Nanobody substitutions against a DUF4468 domain-containing protein

The starting design was a 123-residue nanobody modelled against a DUF4468 domain-containing protein from Flavobacteriales. All structures and outcomes here were computed, and none was measured at the bench.

Target sequence: MCLLALCSLSSYAQDKTTLTKDETVNYLGRKIKEIVGHYRKPNGYNERLYFENTTVSYSDNLLIIDTKRKNLLVDNNNCGYYELGNTVSFNPKDIVEIKYEGKNESEPVGVIKVIFTSQVCKEILNAYGYKMQNNNGTCYDWRNTDHQEFSKKEILIPFLASDSTNFTKIKKALEHLRDLCKAEDDPFGE

Starting design: QVQLQESGGGLVQAGGSLRLSCAASGQTFGITGMGWFRQAPGKEREFVALINSRFDILYYADSVQGRFTISRDNAETTVYLQMNSLKPEDTAVYYCAATDIIDSVVSESDYYWGQGTQVTVSS

Modelled complex:
């Protein structure tokens, strides 16, 4: 009698299936921003790669993910560092596979690998750094920049993997966005 | 499109020294980082040392800090690993690695790998 009124399954299921493209992009933005203030140790004990900012946007059929990172040498009074802007852009319809690539045991940030139909993902890297030591070991400012562009069949997206639910949530959001973008291109099929 | 050739491995007594070399050939124009990894029997490959050649930043694993020195020949695309105060636990196959990506968030497929050179440290 009143036991049937306690089920709330219907409200939970319907919200997931009706998300718009903009809502899905905003969700991805919130999930990816969870890495801000965290770091990775990519190359041994003296490197810290900090995630300082992220944005996720959608424009001209492209999902665009920006991360701003700071690479530091922690054992050198922070003399050796560079800043890195990483921008990946792709049409979500081109996604073939989404895999959890992993993380180091104690680190909170892991990576998702996204594989595309071909080399259709553009990755842009802008680095700004200092040469930190002369021959006598003293710290000094020396400025250099580097700019790299790649067309890639796969890319890595950092995310907060210490939340064990995040990979599945991000994967489902990317798949939903892919399905929405495919439907726009061919709404009536072949 | 990049080939890496290691040399300088061998057998040495504990407390001794070795110098490893790695020469890059082929399309080396875009290389931004070169360094060394090692793999002991039954263990996963682990980082040893790396040079970021764009900013001349040197990175070392905790286990080798103060004992190993990475350097490069500015006239050529060759990297060296000077290994001093060697211990039996340094016994491994040492792999040269190179990348053309400035980002530290990379996978093993983003590196070019050498065939490896054996270093054996007897007690």
């Amino acid at each position: 009698m009143c036991l049937l009124a306690l089920c709330s399954l219907s409200s939970y299921a319907q919200d997931k299936t009706t998300l718009t493209k903009d809502e899905t992009v905003n969700y991805l933005g919130r999930k990816i921003k969870e890495i801000v203030g965290h770091y990775r140790k990519p190359n041994g004990y003296n490197e810290r790669l900090y995630f300082e900012n992220t944005t996720v946007s959608y424009s001209d059929n492209l999902l665009i993910i920006d991360t701003k990172r700071k690479n530091l040498l922690v054992d050198n009074n922070n003399c050796g560092y560079y800043e890195l802007g990483n921008t990946v852009s792709f049409n979500p319809k081109d996604i073939v596979e989404i895999k959890y690539e992993g993380k180091n045991e104690s680190e909170p940030v892991g990576v998702i690998k996204v594989i595309f139909t071909s080399q259709v993902c553009k990755e842009i890297l802008n680095a700004y750094g200092y040469k930190m030591q002369n021959n006598n070991g003293t710290c000094y400012d020396w400025r250099n920049t580097d700019h790299q562009e790649f067309s890639k069949k796969e890319i890595l997206i950092p995310f907060l993997a210490s939340d064990s639910t995040n990979f599945t949530k991000i994967k489902k959001a990317l798949e939903h966005l892919r399905d929405l973008c495919k439907a726009e291109d061919d709404p009536f099929g072949e | 499109q990049v080939q890496l050739q290691e040399s300088g491995g061998g057998l040495v007594q504990a407390g001794g020294s070795l110098r490893l070399s790695c020469a890059a050939s082929g399309q080396t124009f875009g290389i931004t980082g070169m360094g060394w990894f090692r793999q002991a029997p039954g263990k996963e490959r682990e980082f040893v040392a790396l040079i970021n050649s764009r900013f001349d930043i040197l990175y070392y694993a905790d286990s080798v800090q103060g004992r190993f020195t990475i350097s490069r020949d500015n006239a050529e695309t060759t990297v060296y690993l000077q290994m001093n105060s060697l211990k039996p636990e340094d016994t491994a196959v040492y792999y040269c690695a190179a990348t053309d990506i400035i980002d530290s968030v990379v996978s093993e497929s983003d590196y070019y790998w050498g065939q490896g050179t054996q270093v054996t440290v007897s007690s």

Numbering ran sequentially along each chain, with no antibody scheme. The binder's CDR3 lay across the target's strands, with Asp103 and Asp110 forming salt bridges to target Arg69 and Lys152. CDR2 covered target Leu73 and Tyr82, and the framework met the target loop around Tyr45. This design was the first lead.

1. The predicted effect of T32A/S104D on affinity was detrimental. Binder Ser104 had hydrogen-bonded to target Glu47, Asn71 and Tyr82; Asp104 paired with target Arg40 and Arg69 instead. In CDR1, Ala32 gave up only a marginal contact with target Gln148. The new salt bridges may not have repaid the lost hydrogen bonds, and the variant was dropped.

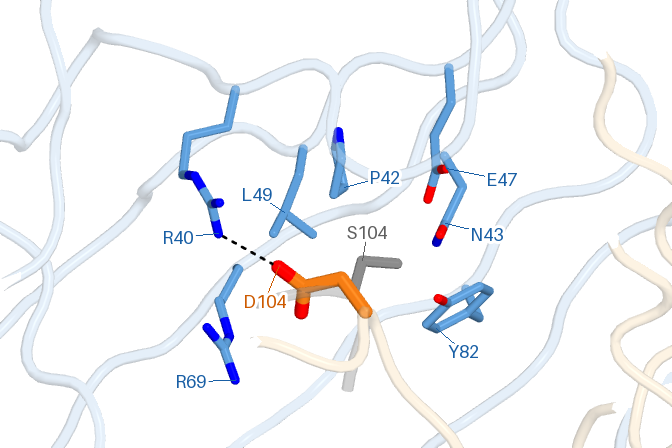
S104D near target Arg40, Glu47 and Arg69, with the old side chain gray, the new one orange and target residues blue. The close-ups each come from a single predicted structure, whose polar contacts are dashed; the text follows the consensus of the predictions, so the two can differ.

2. Next came D100E/S107D, which left predicted binding about the same. Binder Glu100 kept the backbone hydrogen bond to target Gln148. Ser107 had only grazed the target, whereas Asp107 formed a salt bridge with target Lys113 and rested against Leu156. It also approached target Glu154, so repulsion may have offset the gain. The lead stayed unchanged.

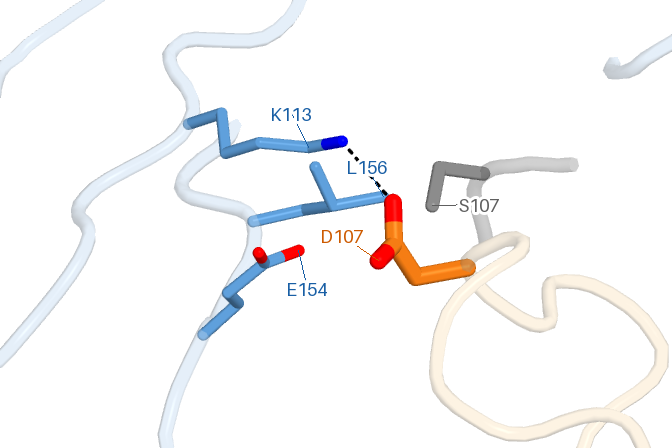
S107D beside target Lys113, Glu154 and Leu156.

3. Introducing I101L/D103E/S107A lowered predicted binding. The longer binder Glu103 kept the salt bridge to target Arg69 but lost its hold on Asn86 and Leu125. Binder Leu101 added contact with target Leu125, and Ala107 settled against target Leu156. A poorer fit at 103 was one possible cause, and none of the three was kept.

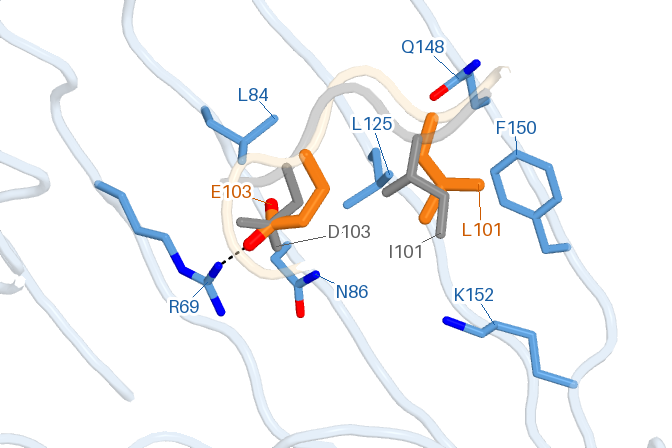
D103E/I101L among target Arg69, Asn86, Leu125 and Phe150.

4. When D100H/D103S was introduced into the current lead, predicted binding was essentially unchanged. Binder His100 retained the backbone bond to target Gln148. Binder Ser103 hydrogen-bonded to target Arg69 in place of the salt bridge and lost contact with Leu84, Asn86 and Leu125. Removing a negative charge near target Glu123 may have compensated. The variant was not adopted.

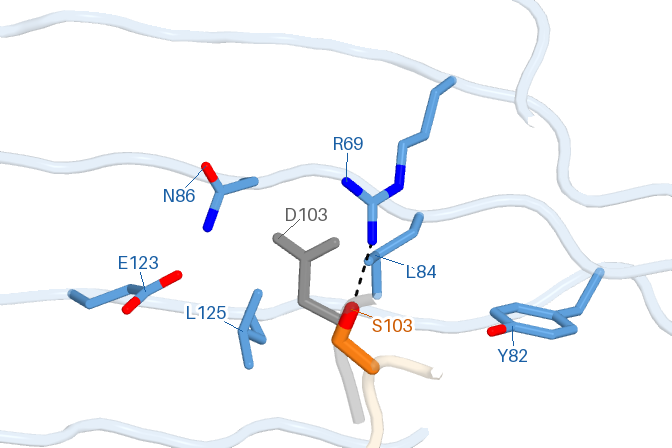
D103S near target Arg69, Asn86 and Glu123.

5. The expected effect of T32I/F55M/D103H on affinity was strongly detrimental. In the lead, binder Phe55 lay against target Tyr82 and Ala127, Asp103 paired with target Arg69, and Thr32 was peripheral. The variant could not be placed reliably, so no new contacts could explain the loss, and it was discarded.

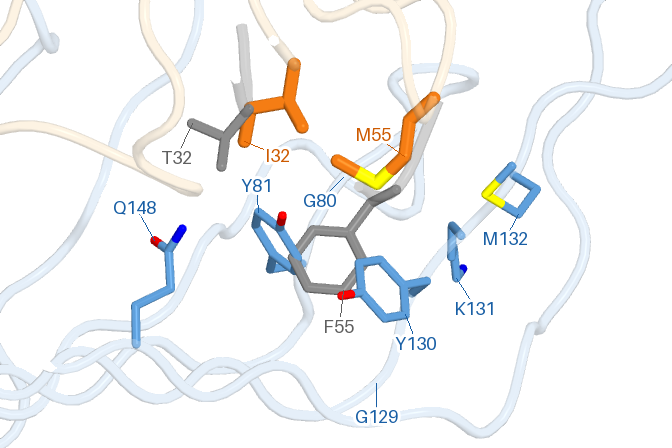
F55M/T32I with target Tyr81, Tyr130 and Gln148.

6. V105Y/V106F/S107Y followed, and it hurt predicted binding badly. Three small CDR3 residues near target Leu156 had all become aromatic. Crowding was a plausible cause, but with no dependable bound arrangement this remained a guess. The lead stood.

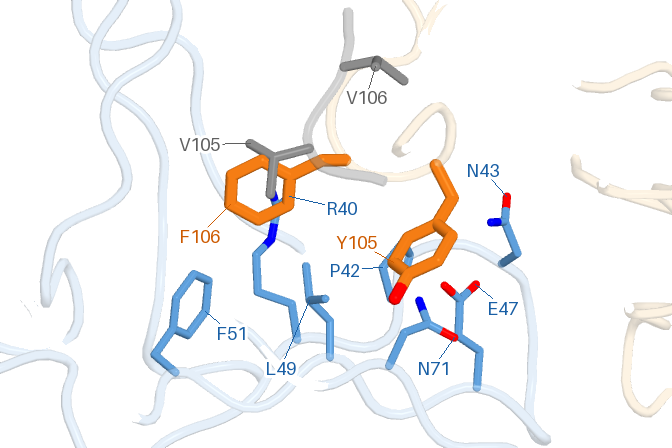
V105Y/V106F laid onto the earlier design's pose, near target Pro42, Glu47 and Leu49.

7. Introducing N52E/F55I sharply lowered predicted binding. Both CDR2 residues had been near target Tyr82, Asn52 only loosely. The variant added a charge and exchanged a flat ring for a branched side chain, but its placement was too uncertain to show which mattered. It was set aside.

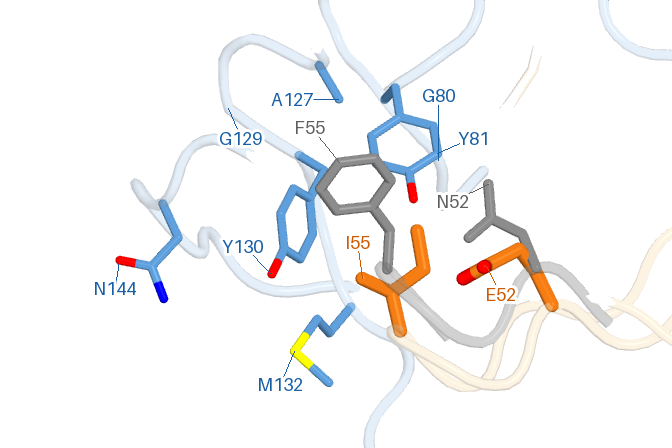
F55I/N52E with target Tyr81, Ala127 and Met132.

8. When T32V/D56G/I57R entered the current lead, modelled binding stayed about level. Binder Gly56 lost the salt bridge to target Lys131. Binder Arg57 left target Leu73 but stayed against Tyr82 and hydrogen-bonded to the Gly80 backbone. Binder Val32 made no lasting contact. Losses and gains may have balanced, and the lead was retained.

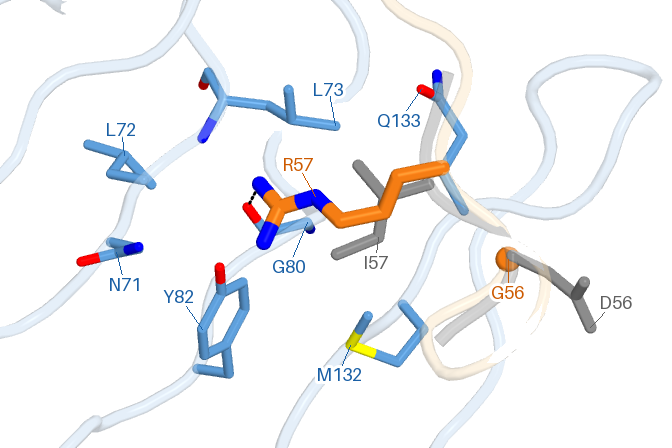
I57R/D56G near target Leu73, Gly80 and Tyr82.

9. The predicted effect of I102V/V105M on affinity was beneficial. Binder Val102 preserved the contacts with target Leu125, Ala127 and Gln148. Where binder Val105 had reached only target Leu156, the longer, flexible Met105 also reached target Val111 and Pro158. Fuller coverage of this hydrophobic patch was a likely explanation, although neither substitution was tested alone. The variant became the current lead.

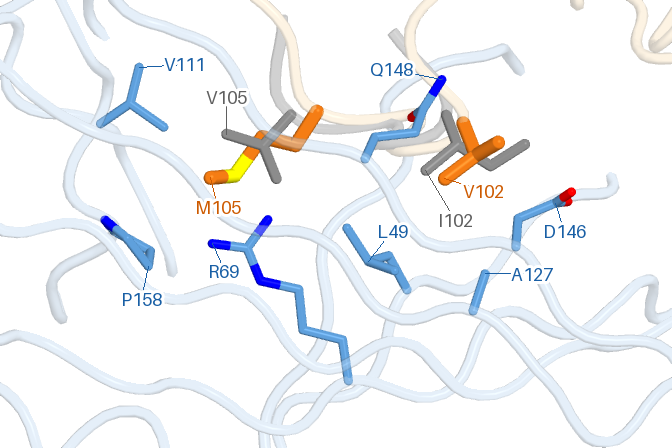
I102V/V105M among target Val111, Ala127, Gln148 and Pro158.

10. Next was S53Y/V102I/M105V, which hurt predicted binding. It reversed both preceding substitutions and added a CDR2 tyrosine that found no stable partner. Binder Ile102 gained contacts with target Tyr82 and Asp146, while Val105 withdrew from target Val111 and Pro158. This was consistent with that patch mattering, and Val102 and Met105 stayed in the lead.

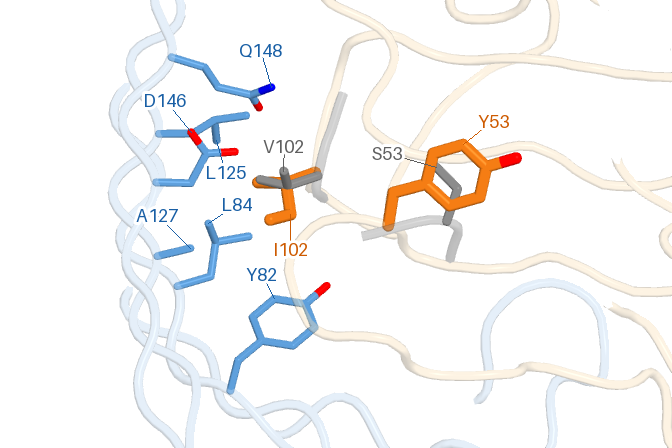
V102I/S53Y with target Tyr82, Leu125 and Gln148.

11. Introducing I57Y/I101P greatly lowered predicted binding. Binder Ile57 had rested on target Leu73, and Ile101 on target Phe150. Proline might have distorted the CDR3 backbone between two residues bonded to target Gln148, but no trustworthy complex emerged to confirm it. Both substitutions were dropped.

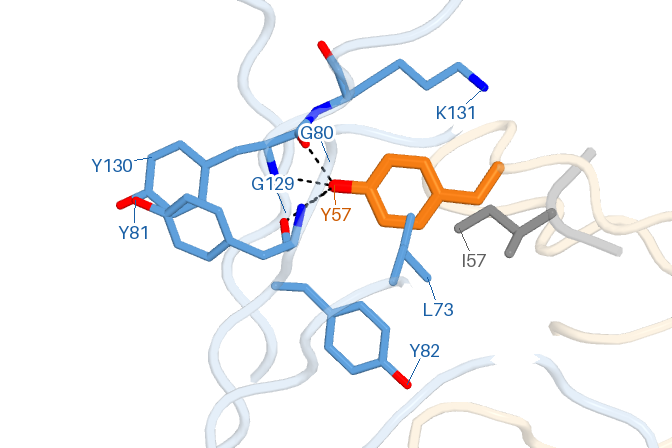
I57Y near target Leu73, Gly80 and Tyr82.

12. When Y59D/D103L was introduced, predicted binding was severely weakened. Binder Tyr59 had lain against target Asn43 and Glu47, where aspartate could face repulsion, and Leu103 could not form a salt bridge with target Arg69. Both explanations were inferences, since the variant's position was unresolved. The lead was kept.

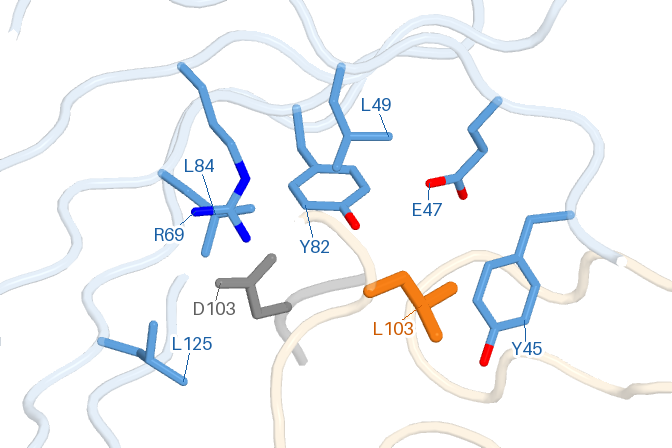
D103L with target Arg69, Leu84 and Leu125.

13. The computed effect of Y59W/S107K on affinity was strongly detrimental. In the current lead, binder Ser107 hydrogen-bonded to target Glu154 and touched Leu156. Lysine might have suited that glutamate, but target Lys113 was also nearby, and tryptophan demanded more room at binder position 59. No reliable placement distinguished these possibilities, and the variant was dropped.

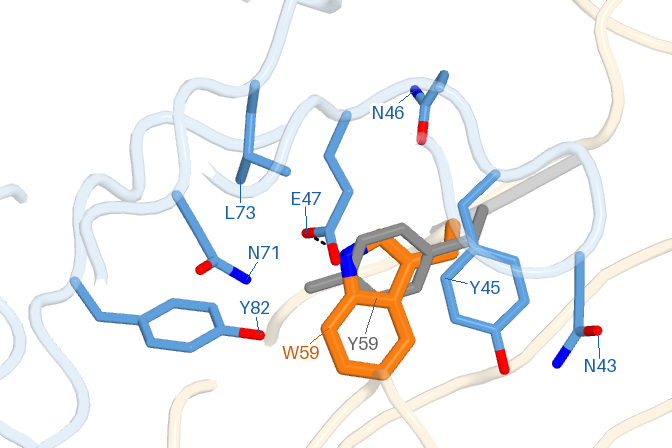
Y59W near target Asn43, Tyr45 and Glu47.

14. Then came F55Y/S104Y, which greatly hurt predicted binding. Binder Tyr55 kept the contact that Phe55 now made with target Trp142. Binder Tyr104, however, lost target Pro42 and the hydrogen bonds to Glu47 and Asn71, only skimming Tyr45 and Tyr82. The neighbouring binder Asp103 also lost its bond to target Asn86. The ring was probably too large for position 104, and the lead stood.

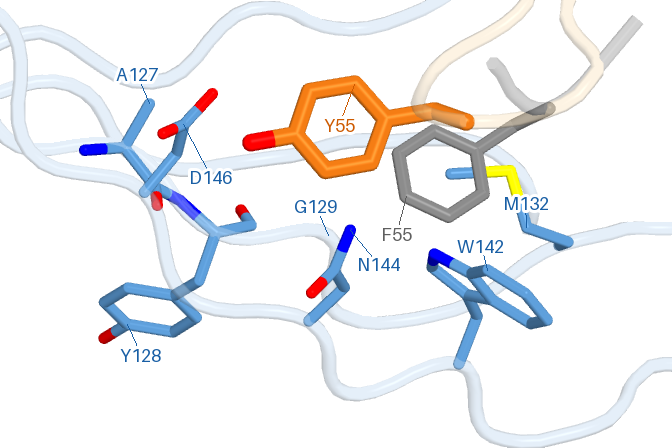
F55Y beside target Met132, Trp142 and Asn144.

15. Introducing L58I/D103Y/S107R lowered predicted binding steeply. Binder Leu58 had made a backbone hydrogen bond to target Asn46, while Asp103 and Ser107 engaged target Arg69 and Glu154. Enlarging both CDR3 residues may have prevented the loop from seating, though the modelled complex was too uncertain to tell. Nothing was carried forward.

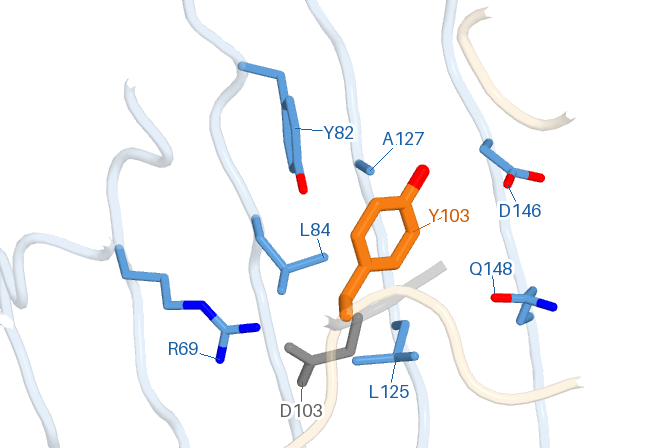
D103Y with target Arg69, Tyr82 and Leu125.

16. When F55L/S104T/V106I was introduced into the current lead, predicted binding improved. Binder Thr104 kept serine's contacts with target Pro42 and Glu47, lost the bond to Asn71, and added contact with Tyr45. Both Thr104 and the formerly peripheral position 106 made backbone hydrogen bonds to target Asn43. Binder Leu55 touched target Tyr82 as well as Trp142, while binder Phe47 and Tyr59 shifted from target Asn43 to Tyr45. A closer fit around this target loop may have explained the gain, and all three substitutions entered the lead together.

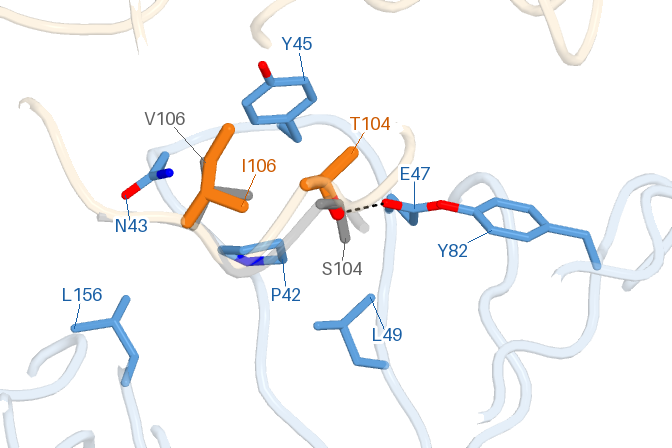
S104T/V106I among target Pro42, Asn43, Tyr45 and Glu47.

17. The predicted effect of R54K/D103Q on affinity was detrimental. In CDR2, Lys54 preserved the salt bridge to target Asp146. Binder Gln103 still touched target Leu84 and Leu125, but traded its salt bridge for hydrogen bonds to target Arg69 and Glu123. Since neutral serine had been tolerated in variant 4, length may have mattered more than charge, though a cost from Lys54 was not excluded. The lead was unchanged.

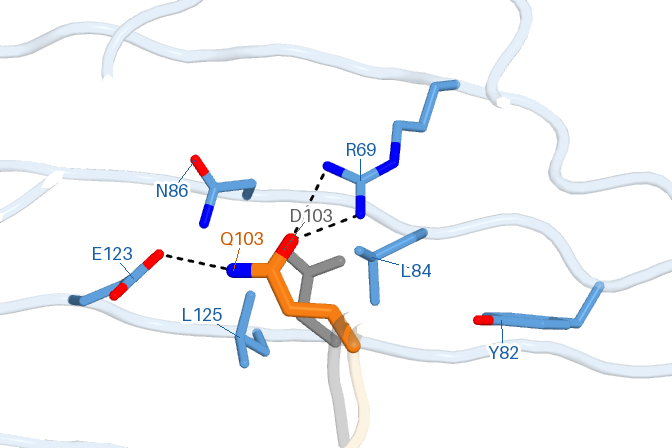
D103Q near target Arg69, Leu84 and Glu123.

The best design overall was variant 16, carrying F55L/I102V/S104T/V105M/V106I. Its predicted binding was far better than the starting design's, and its interface was modelled with confidence.

Final design: QVQLQESGGGLVQAGGSLRLSCAASGQTFGITGMGWFRQAPGKEREFVALINSRLDILYYADSVQGRFTISRDNAETTVYLQMNSLKPEDTAVYYCAATDIVDTMISESDYYWGQGTQVTVSS

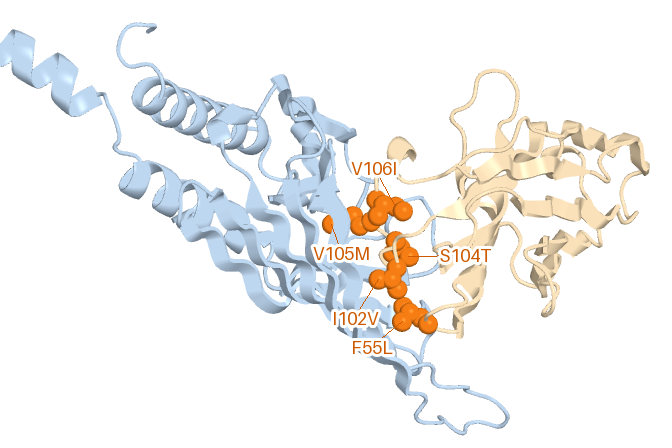
The final complex, with the target pale blue, the binder pale orange and the side chains that differ from the start as orange spheres.

The predictions favored a binder whose CDR3 carried most of the interface. Positions 100 and 102 made backbone bonds to target Gln148, with several side chains tolerated at 100. Aliphatic residues at 101 and 102 covered target Phe150 and Leu125, and methionine at 105 reached target Leu49, Val111 and Pro158. Position 103 suited a short polar partner for target Arg69, and 104 a small hydroxyl-bearing residue facing target Glu47. Around this core, binder Leu55, Ile57 and Tyr59 covered target Trp142, Tyr82, Leu73 and Tyr45, while binder Arg54 and Asp110 paired with target Asp146 and Lys152.

The predictions disfavored variants with larger residues at 103, aspartate or tyrosine at 104, proline at 101, aromatics across 105 to 107, long basic residues at 107, or aspartate or tryptophan at 59. Every variant combined substitutions, so these preferences remained inferences. Overall, the modelled target favored close hydrophobic fit and backbone hydrogen bonds over added salt bridges.